Interviewer: How does a small protein hold on to a surface where aromatic and aliphatic side chains lie among lysines, hydroxyl groups and exposed backbone? That is the problem posed by this site on a DCL family protein from Massilia polaris.

The target sequence, possibly a single domain, is: MQNYKIMTRAIELNNGRFWRTFGEVAKHFSDMLSRYSPGDEVTDSKDHEDLCALLSRYDSILDRDRPSKIGCGIKYFTKEHNTDFSWSSTGFWVHRNDGSSCDFSLKKALGPLPEK

The starting minibinder, 75 residues long, is: SNSNSELTEYEKELLELLRKALKEGNPELAVEVIDVLIETVFATDSDKLARELKKILKKYGVKEYEGIFEIEQQP

Structure prediction before any mutation:
Amino acid sequence: MQNYKIMTRAIELNNGRFWRTFGEVAKHFSDMLSRYSPGDEVTDSKDHEDLCALLSRYDSILDRDRPSKIGCGIKYFTKEHNTDFSWSSTGFWVHRNDGSSCDFSLKKALGPLPEK
Amino acid sequence: SNSNSELTEYEKELLELLRKALKEGNPELAVEVIDVLIETVFATDSDKLARELKKILKKYGVKEYEGIFEIEQQP
């Protein structure tokens, strides 16, 4: 009697990238992260475009208590060590046109959001 | 912040379906169930569900999702 509705939410980013399942988009960005070492700039232009689109999704989820991650505009991304939790603490950082930077959570960026 | 959450009946059923699919060698069903479980982990922010899923995947040698759990643990 266990007839699951095996459904997962498709994800579409504003650059036209589309994944039919959540697992596919999560794997896409986890694979991307694994291709860089801490300290690297994201130099692949397709990765850069995908990260720009993902960060736009992050800002559209908008935590009312948090400022925009895009801020004054995206210049480039790096992969960095984040904290003293070295066993789990690398991620992408956005570097903005004004020289500021911050990390952003791929987990939050991929979080549940109704597709339009 | 759902590290103390009990697994729902739905989540338990999905985990069991995944175990069955992997044990019986049904990769098409396994991939479908993994996709739903990953989405559920992210939607509920459940550490317990993530740990159970990771344990099953490790038991059956499924390595292609290891990086997703690094993302799941991000704040």

Designer: It has to cover greasy patches while giving any buried polar group a partner. Every structure here, and every gain, loss or tie, is a computational estimate, not a measurement.

Interviewer: Each round mutates the incumbent, the best binder so far. Could Ile68 to Asp cost it some of its grip?

Designer: Yes, the predicted grip loosens greatly. Ile68, in the binder's fourth helix, rests against the target's Ala26 and Lys27. With Asp, the complex can't be modelled reliably. Presumably this spot wants hydrocarbon, and a short carboxylate pays too much for shedding its water, even beside a lysine.

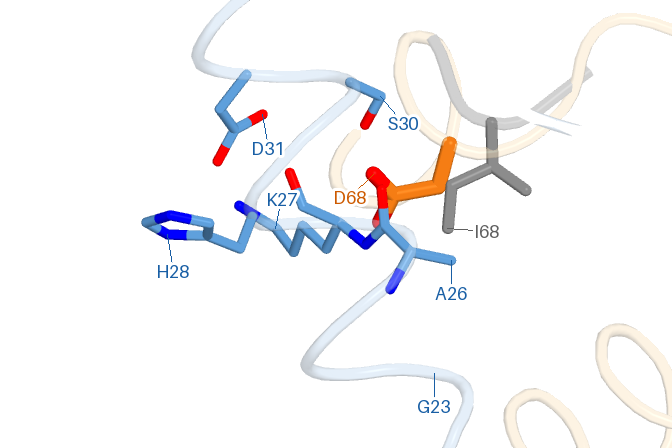
Ile68 to Asp, overlaid on the earlier pose, with the old side chain gray, the new one orange, and target residues including Ala26, Lys27 and Ser30 blue. Each close-up shows one of several predicted models, with close polar atoms joined by dashes; only those that persist from model to model count as bonds in the text.

Interviewer: How would you classify Tyr10 to Phe with Glu39 to Lys: enhancing, neutral or detrimental?

Designer: Detrimental to predicted affinity, by a wide margin. Tyr10, in the first helix, leans on the target's Tyr4. Glu39, in the second, hydrogen-bonds to the target's Thr8 and Arg9 backbone and lies against Phe22. The variant has no dependable pose. A positive charge beside that arginine is a plausible culprit, but the loss of the tyrosine hydroxyl isn't tested separately.

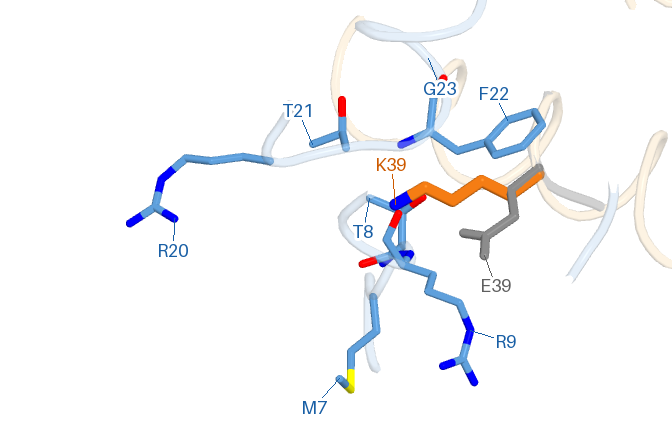
Glu39 to Lys, overlaid on the earlier pose, near the target's Thr8, Arg9 and Phe22.

Interviewer: Relative to the incumbent, is the Asp35 to Glu variant tighter or looser?

Designer: Looser, the prediction says. Asp35, in the second helix, nestles against the target's Thr21 and hydrogen-bonds to it. Glu keeps the charge, yet the binder's placement becomes uncertain. That suggests the length of the side chain matters.

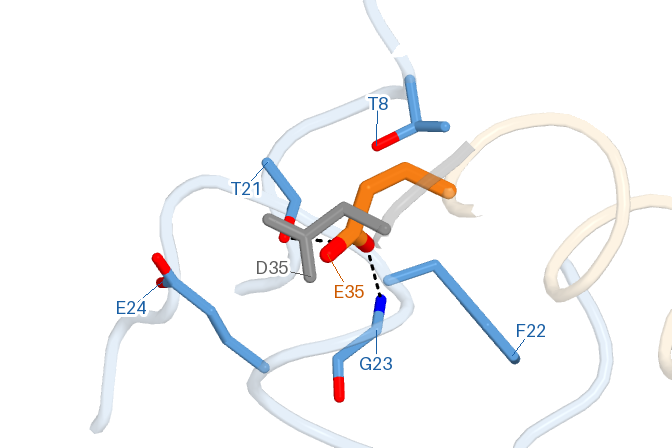
Asp35 to Glu, with the target's Thr21, Phe22 and Gly23.

Interviewer: So if I introduce Phe42 to Tyr and Glu72 to Ala, does binding go down?

Designer: Yes, predicted binding drops. In the second helix, Tyr42 still meets the target's Phe22 and Lys107, as Phe does. In the fourth, Ala72 keeps the hydrogen bond to that lysine, since it comes from the binder's main chain. Elsewhere, binder Glu32 leaves the target's Ile6, and binder Gln74 loses its bond to the target's Leu106 backbone. Either mutation could be responsible.

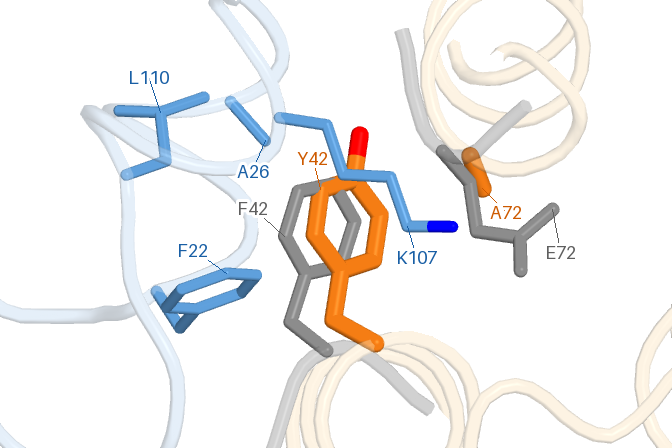
Phe42 to Tyr and Glu72 to Ala, with the target's Phe22, Lys107 and Leu110.

Interviewer: What's the verdict on Glu72 to Gln with Gln74 to Asn?

Designer: Indifferent: no real change in predicted binding, so the incumbent stays. Gln72 retains the main-chain bond to the target's Lys107. In the binder's tail, Gln74 bonds to that lysine and to the backbone of the target's Thr90 and Leu106, whereas the shorter Asn only grazes the area. The contacts don't explain why this costs so little.

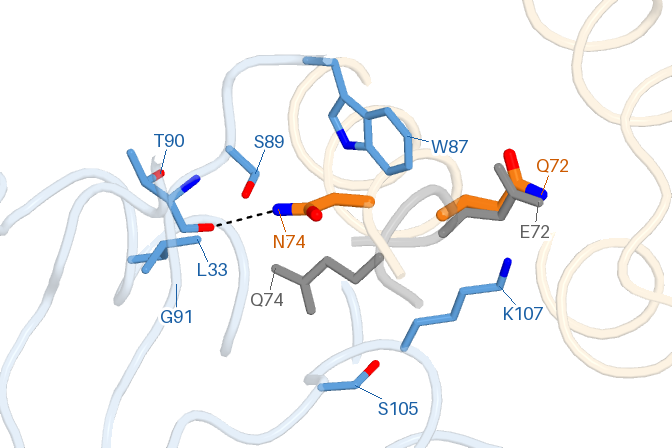
Gln74 to Asn and Glu72 to Gln, with the target's Thr90, Ser105 and Lys107.

Interviewer: Could Leu14 to Ile with Gln74 to Lys weaken the hold?

Designer: Yes, the modelled hold weakens, and no trustworthy pose emerges. Leu14, in the first helix, has no consistent contact with the target, though a beta-branched replacement could disturb the helix. Lys74 trades an amide that both donates and accepts hydrogen bonds for a positive charge near the target's Lys107. I suspect the lysine, but can't separate the effects.

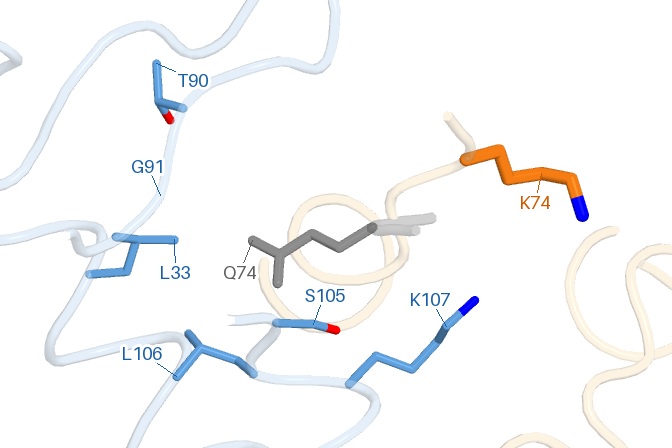
Gln74 to Lys, overlaid on the earlier pose, near the target's Thr90, Leu106 and Lys107.

Interviewer: How do you classify Glu72 to Met with Pro75 to Asn?

Designer: Enhancing, as predicted, and the pair enters the incumbent. Met72 keeps the main-chain bond to the target's Lys107 and adds packing against it, which makes sense because a lysine's stem is hydrocarbon. At the binder's tip, Asn75 preserves the main-chain bond to the target's Ser105 and also reaches Phe85. Binder Gln74 gains a bond to the target's Lys107 backbone. Perhaps the tail settles better without the rigid proline, but the credit belongs to the pair.

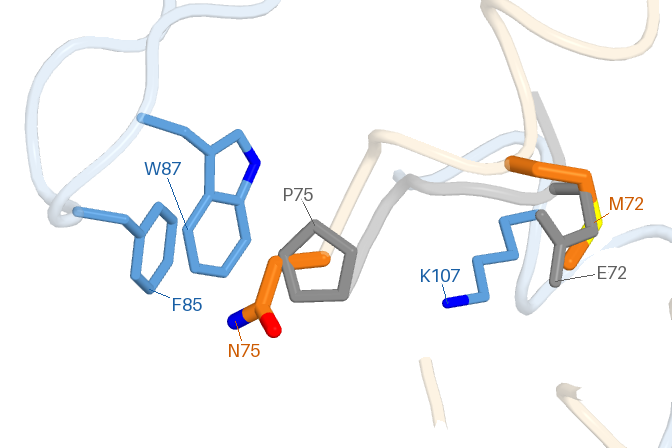
Pro75 to Asn and Glu72 to Met, with the target's Phe85, Trp87 and Lys107.

Interviewer: Against this incumbent, is Glu39 to Asp with Glu64 to Val tighter or looser?

Designer: Much looser, by prediction. Glu39 now forms a salt bridge with the target's Arg9. Asp39 loses it, while staying against the target's Phe22. Glu64, in a binder loop, lies along the target's Lys27, which Val hardly reaches. The packing just gained by binder Met72 and Asn75 goes too. Each mutation removes an acid from beside a basic residue, so either may contribute.

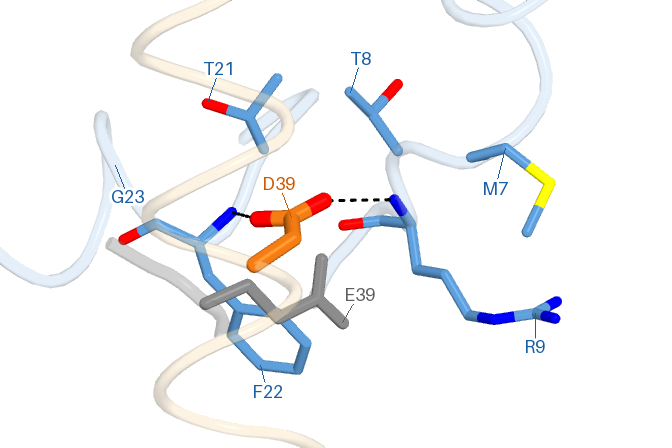
Glu39 to Asp, with the target's Thr8, Arg9 and Phe22.

Interviewer: If I introduce Val36 to Asn, does binding fall?

Designer: No, it holds about steady in the prediction. Val36, in the second helix, touches the target's Ile6, while Asn hydrogen-bonds to the backbone of the target's Met7. A greasy contact seems to be traded evenly for a polar one, and the incumbent keeps Val.

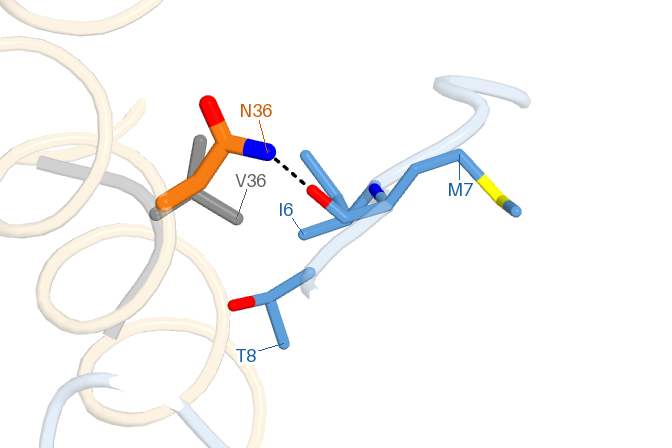
Val36 to Asn, with the target's Ile6, Met7 and Thr8.

Interviewer: And the verdict on Gln73 to Lys?

Designer: Favorable: stronger predicted binding, so Lys73 is carried forward. Gln73, at the end of the fourth helix, makes a main-chain bond to the target's Trp87, whereas Lys only brushes Trp87 and Ser89. Binder Met72 loses its main-chain bond to the target's Lys107, and binder Val36 gains packing on the target's Met7 and Thr8. The local contacts don't account for the improvement, which may be indirect.

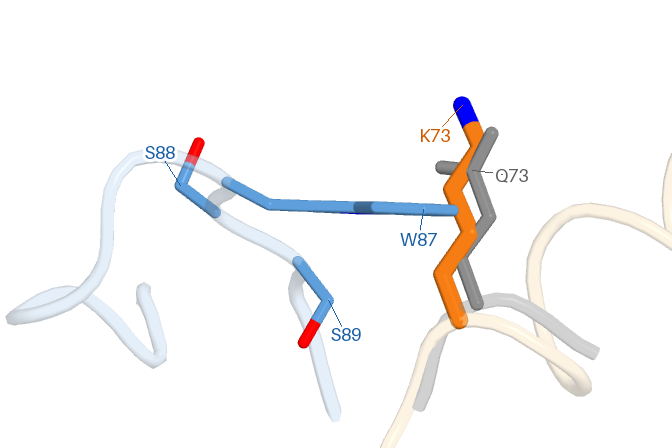
Gln73 to Lys, with the target's Trp87, Ser88 and Ser89.

Interviewer: Could Asp35 to Glu cost this incumbent some grip?

Designer: Yes, the computed grip slackens. Glu keeps the hydrogen bond to the target's Thr21 and adds one to the Gly23 backbone, but gives up Asp's close fit against Thr8 and Thr21. Binder Val36 also leaves the target's Thr8. Glu has now fallen short in both backgrounds, so the compact acid appears to fit better.

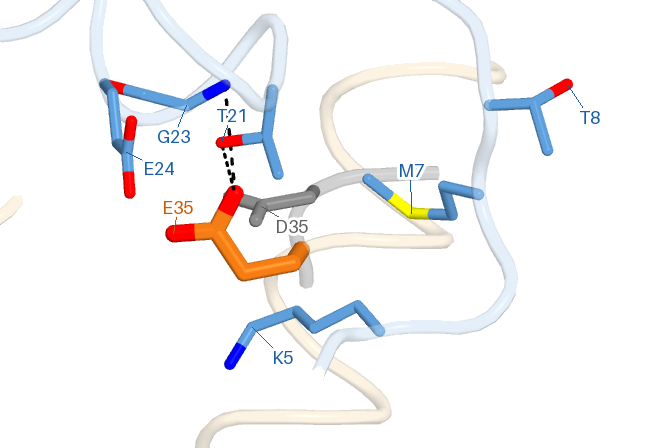
Asp35 to Glu, with the target's Thr8, Thr21 and Gly23.

Interviewer: How would you classify Phe42 to Tyr on its own?

Designer: Strongly detrimental to predicted affinity. In this incumbent, Phe42 sits against the target's Phe22, Lys107 and Leu110. Tyr loses the leucine, and binder Val36 slips off the target's Thr8, although binder Met72 recovers its main-chain bond. The only chemical difference is a hydroxyl, so I infer that this nonpolar patch lacks room or a partner for it.

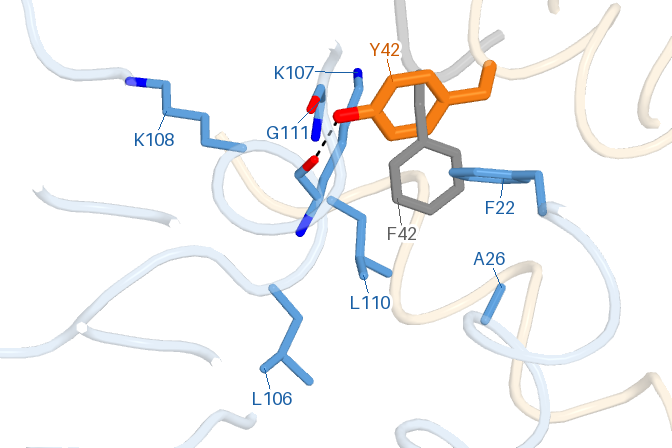
Phe42 to Tyr, with the target's Phe22, Lys107 and Leu110.

Interviewer: Is the Lys73 to Trp variant tighter or looser than the incumbent?

Designer: Far looser in the model. Lys skims the target's Trp87 and Ser89, and the new ring merely skims Trp87, without stacking. Binder Leu17 picks up the target's Tyr4, but binder Val36, Ile71 and Asn75 lose contacts with the target's Thr8, Lys107 and Ser105, respectively. The bulk may unsettle the tail while burying little.

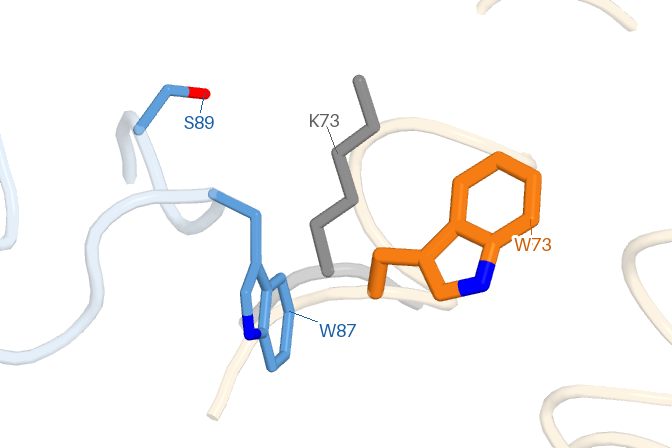
Lys73 to Trp, with the target's Trp87 and Ser89.

Interviewer: If I combine Glu39 to Asp with Gln74 to Phe, does binding go down?

Designer: Yes, predicted binding falls steeply. Asp39 keeps Glu's contacts with the target's Phe22 and Arg9 backbone, and even forms a salt bridge with that arginine, so it evidently can reach. Phe74 abandons all of Gln's hydrogen bonds and finds no lasting contact. Binder Ile71 and Asn75 also lose their holds on the target's Lys107 and Ser105, despite some gains at the binder's first helix. The damage points toward position 74, without isolating it.

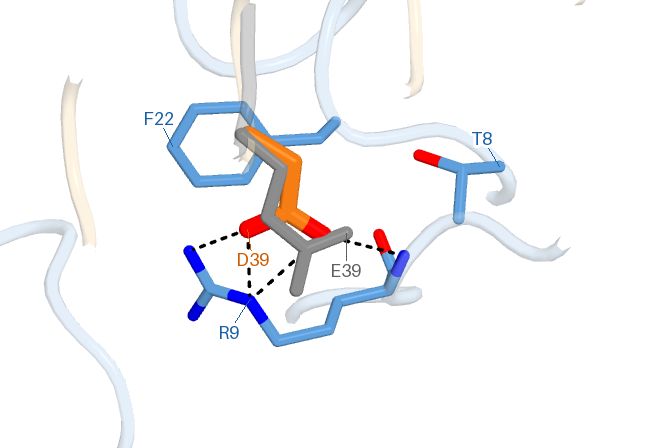
Glu39 to Asp, with the target's Thr8, Arg9 and Phe22.

Interviewer: What's the verdict on Phe42 to Leu with Gln74 to Met?

Designer: Unfavorable: much weaker predicted binding, with no convincing pose. Leu is hydrophobic but offers less surface than the ring that spans the target's Phe22, Lys107 and Leu110. Met is about as long as Gln but lacks an amide to offer the target's backbone. Either loss could matter.

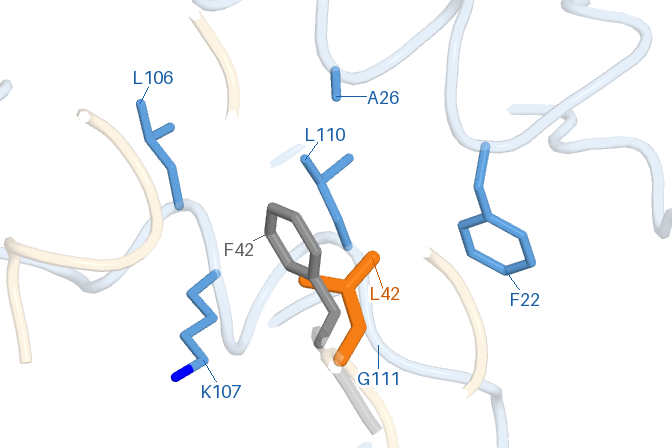
Phe42 to Leu, with the target's Phe22, Lys107 and Leu110.

Interviewer: Could Leu29 to Phe with Phe42 to Thr loosen the grip?

Designer: Yes, the predicted grip loosens sharply. Leu29, in the second helix, makes no regular contact, while Phe there reaches the target's Ile6. Thr42 still touches the target's Phe22 and Lys107 but misses Leu110. Binder Met72 exchanges its packing on that lysine for a main-chain bond. As with Tyr42, losing the leucine accompanies a large drop, though here a second mutation clouds the inference.

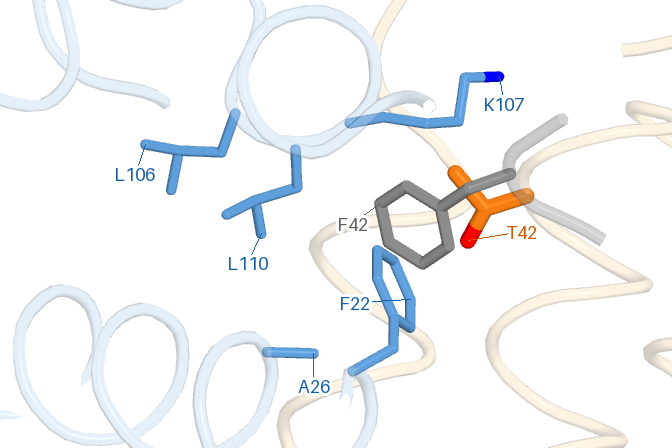
Phe42 to Thr, with the target's Phe22, Lys107 and Leu110.

Interviewer: How do you classify Leu29 to Glu with Ala43 to Glu?

Designer: Enhancing for predicted affinity, and both join the incumbent. Position 29 stays clear of the target, and position 43, further along the same helix, remains at the fringe of the target's Pro112. Binder Val36 actually loses the target's Met7 and Thr8, and binder Ile68 loses the target's Lys27. Contacts don't explain this gain. Added negative charge may complement a lysine-rich site, but that is conjecture.

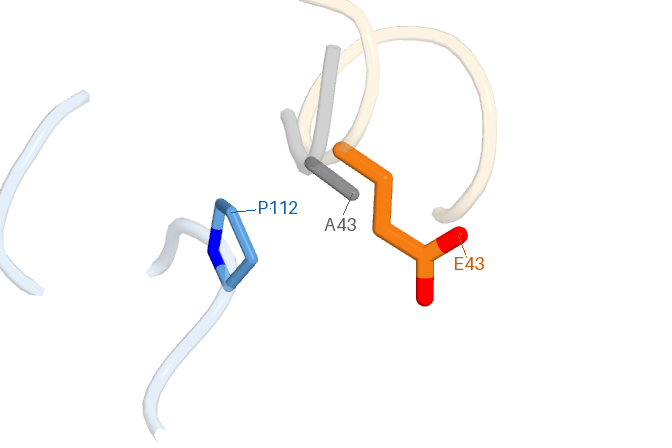
Ala43 to Glu, with the target's Pro112.

Interviewer: Relative to that incumbent, is Gly67 to Asn tighter or looser?

Designer: Looser, as computed. Gly67, in the fourth helix, is only just in touch with the target's Ser30. Asn presses against that serine and hydrogen-bonds to the target's Asp31 and Ser34. Binder Ile68 regains the target's Lys27, but binder Ile71 and Met72 stop packing against the target's Lys107, and binder Gln74 loses its bond to that residue's backbone. The new side chain may shift the helix, buying local contacts at the expense of better ones.

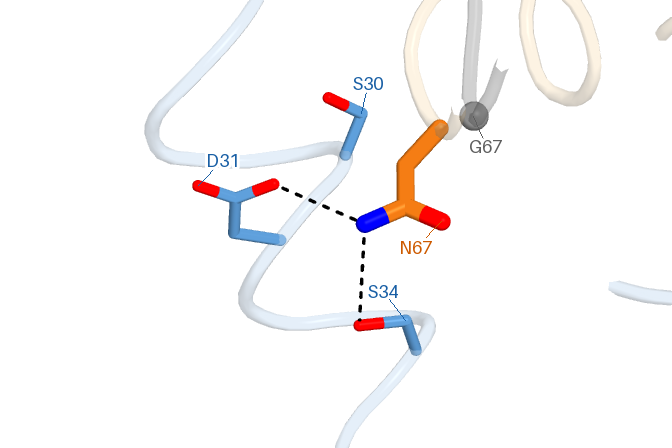
Gly67 to Asn, with the target's Ser30, Asp31 and Ser34.

Interviewer: If I introduce Phe42 to Asp and Glu64 to Tyr, does binding drop?

Designer: Yes, predicted binding drops a long way, and the pose becomes unreliable. Asp42 puts a small charged group where a ring covers the target's Phe22 and Leu110, and Tyr64 removes the acid beside the target's Lys27. The result fits the other substitutions at position 42, though Tyr64 may share the blame.

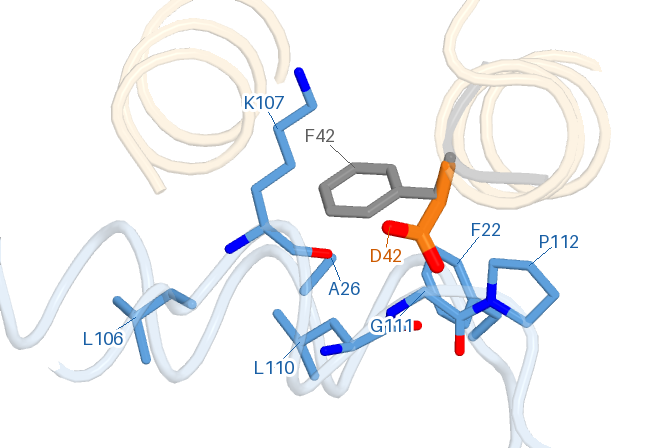
Phe42 to Asp, overlaid on the earlier pose, near the target's Phe22, Lys107 and Leu110.

Interviewer: Which design comes out best overall?

Designer: The one carrying Leu29 to Glu, Ala43 to Glu, Glu72 to Met, Gln73 to Lys and Pro75 to Asn. It is predicted to bind far better than the start, with a confidently modelled interface.

Its sequence is: SNSNSELTEYEKELLELLRKALKEGNPEEAVEVIDVLIETVFETDSDKLARELKKILKKYGVKEYEGIFEIMKQN

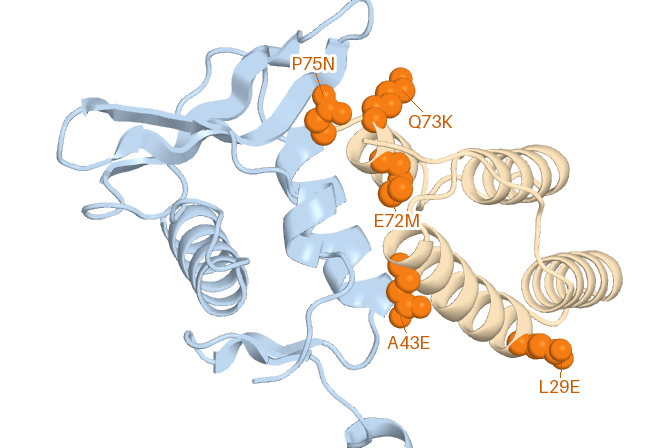
The final complex, with the target pale blue, the binder pale orange, and side chains that differ from the start as orange spheres.

Interviewer: So what does this target want from a binder?

Designer: The predictions favor a nonpolar center. Binder Ile38 and Phe42 cover the target's Phe22, with Phe42 extending to Leu110. Binder Ile68 meets the target's Ala26, binder Ile71 meets the target's Ser30, Leu106 and Lys107, and binder Met72 lies along that lysine.

Around this, they favor well-placed polar groups. The binder's short Asp35 fits the target's Thr21, and its Gln74 amide bonds to the target's backbone at Thr90, Leu106 and Lys107, though Asn is tolerated alongside Gln72. The binder keeps acids at 39, 45 and 64, near the target's Arg9, Lys107 and Lys27, respectively. Lys73 and the Glu29 and Glu43 pair help for reasons that remain unclear.

The predictions argue against Asp at binder position 68, Glu at 35, Tyr at 42, Trp at 73 and Asn at 67. On the weaker evidence of paired mutations, they also discourage smaller residues at 42, replacing Glu39 or Glu64, and lysine or greasy side chains at 74. An extra hydrogen bond is unlikely to pay if it disturbs the packing around it.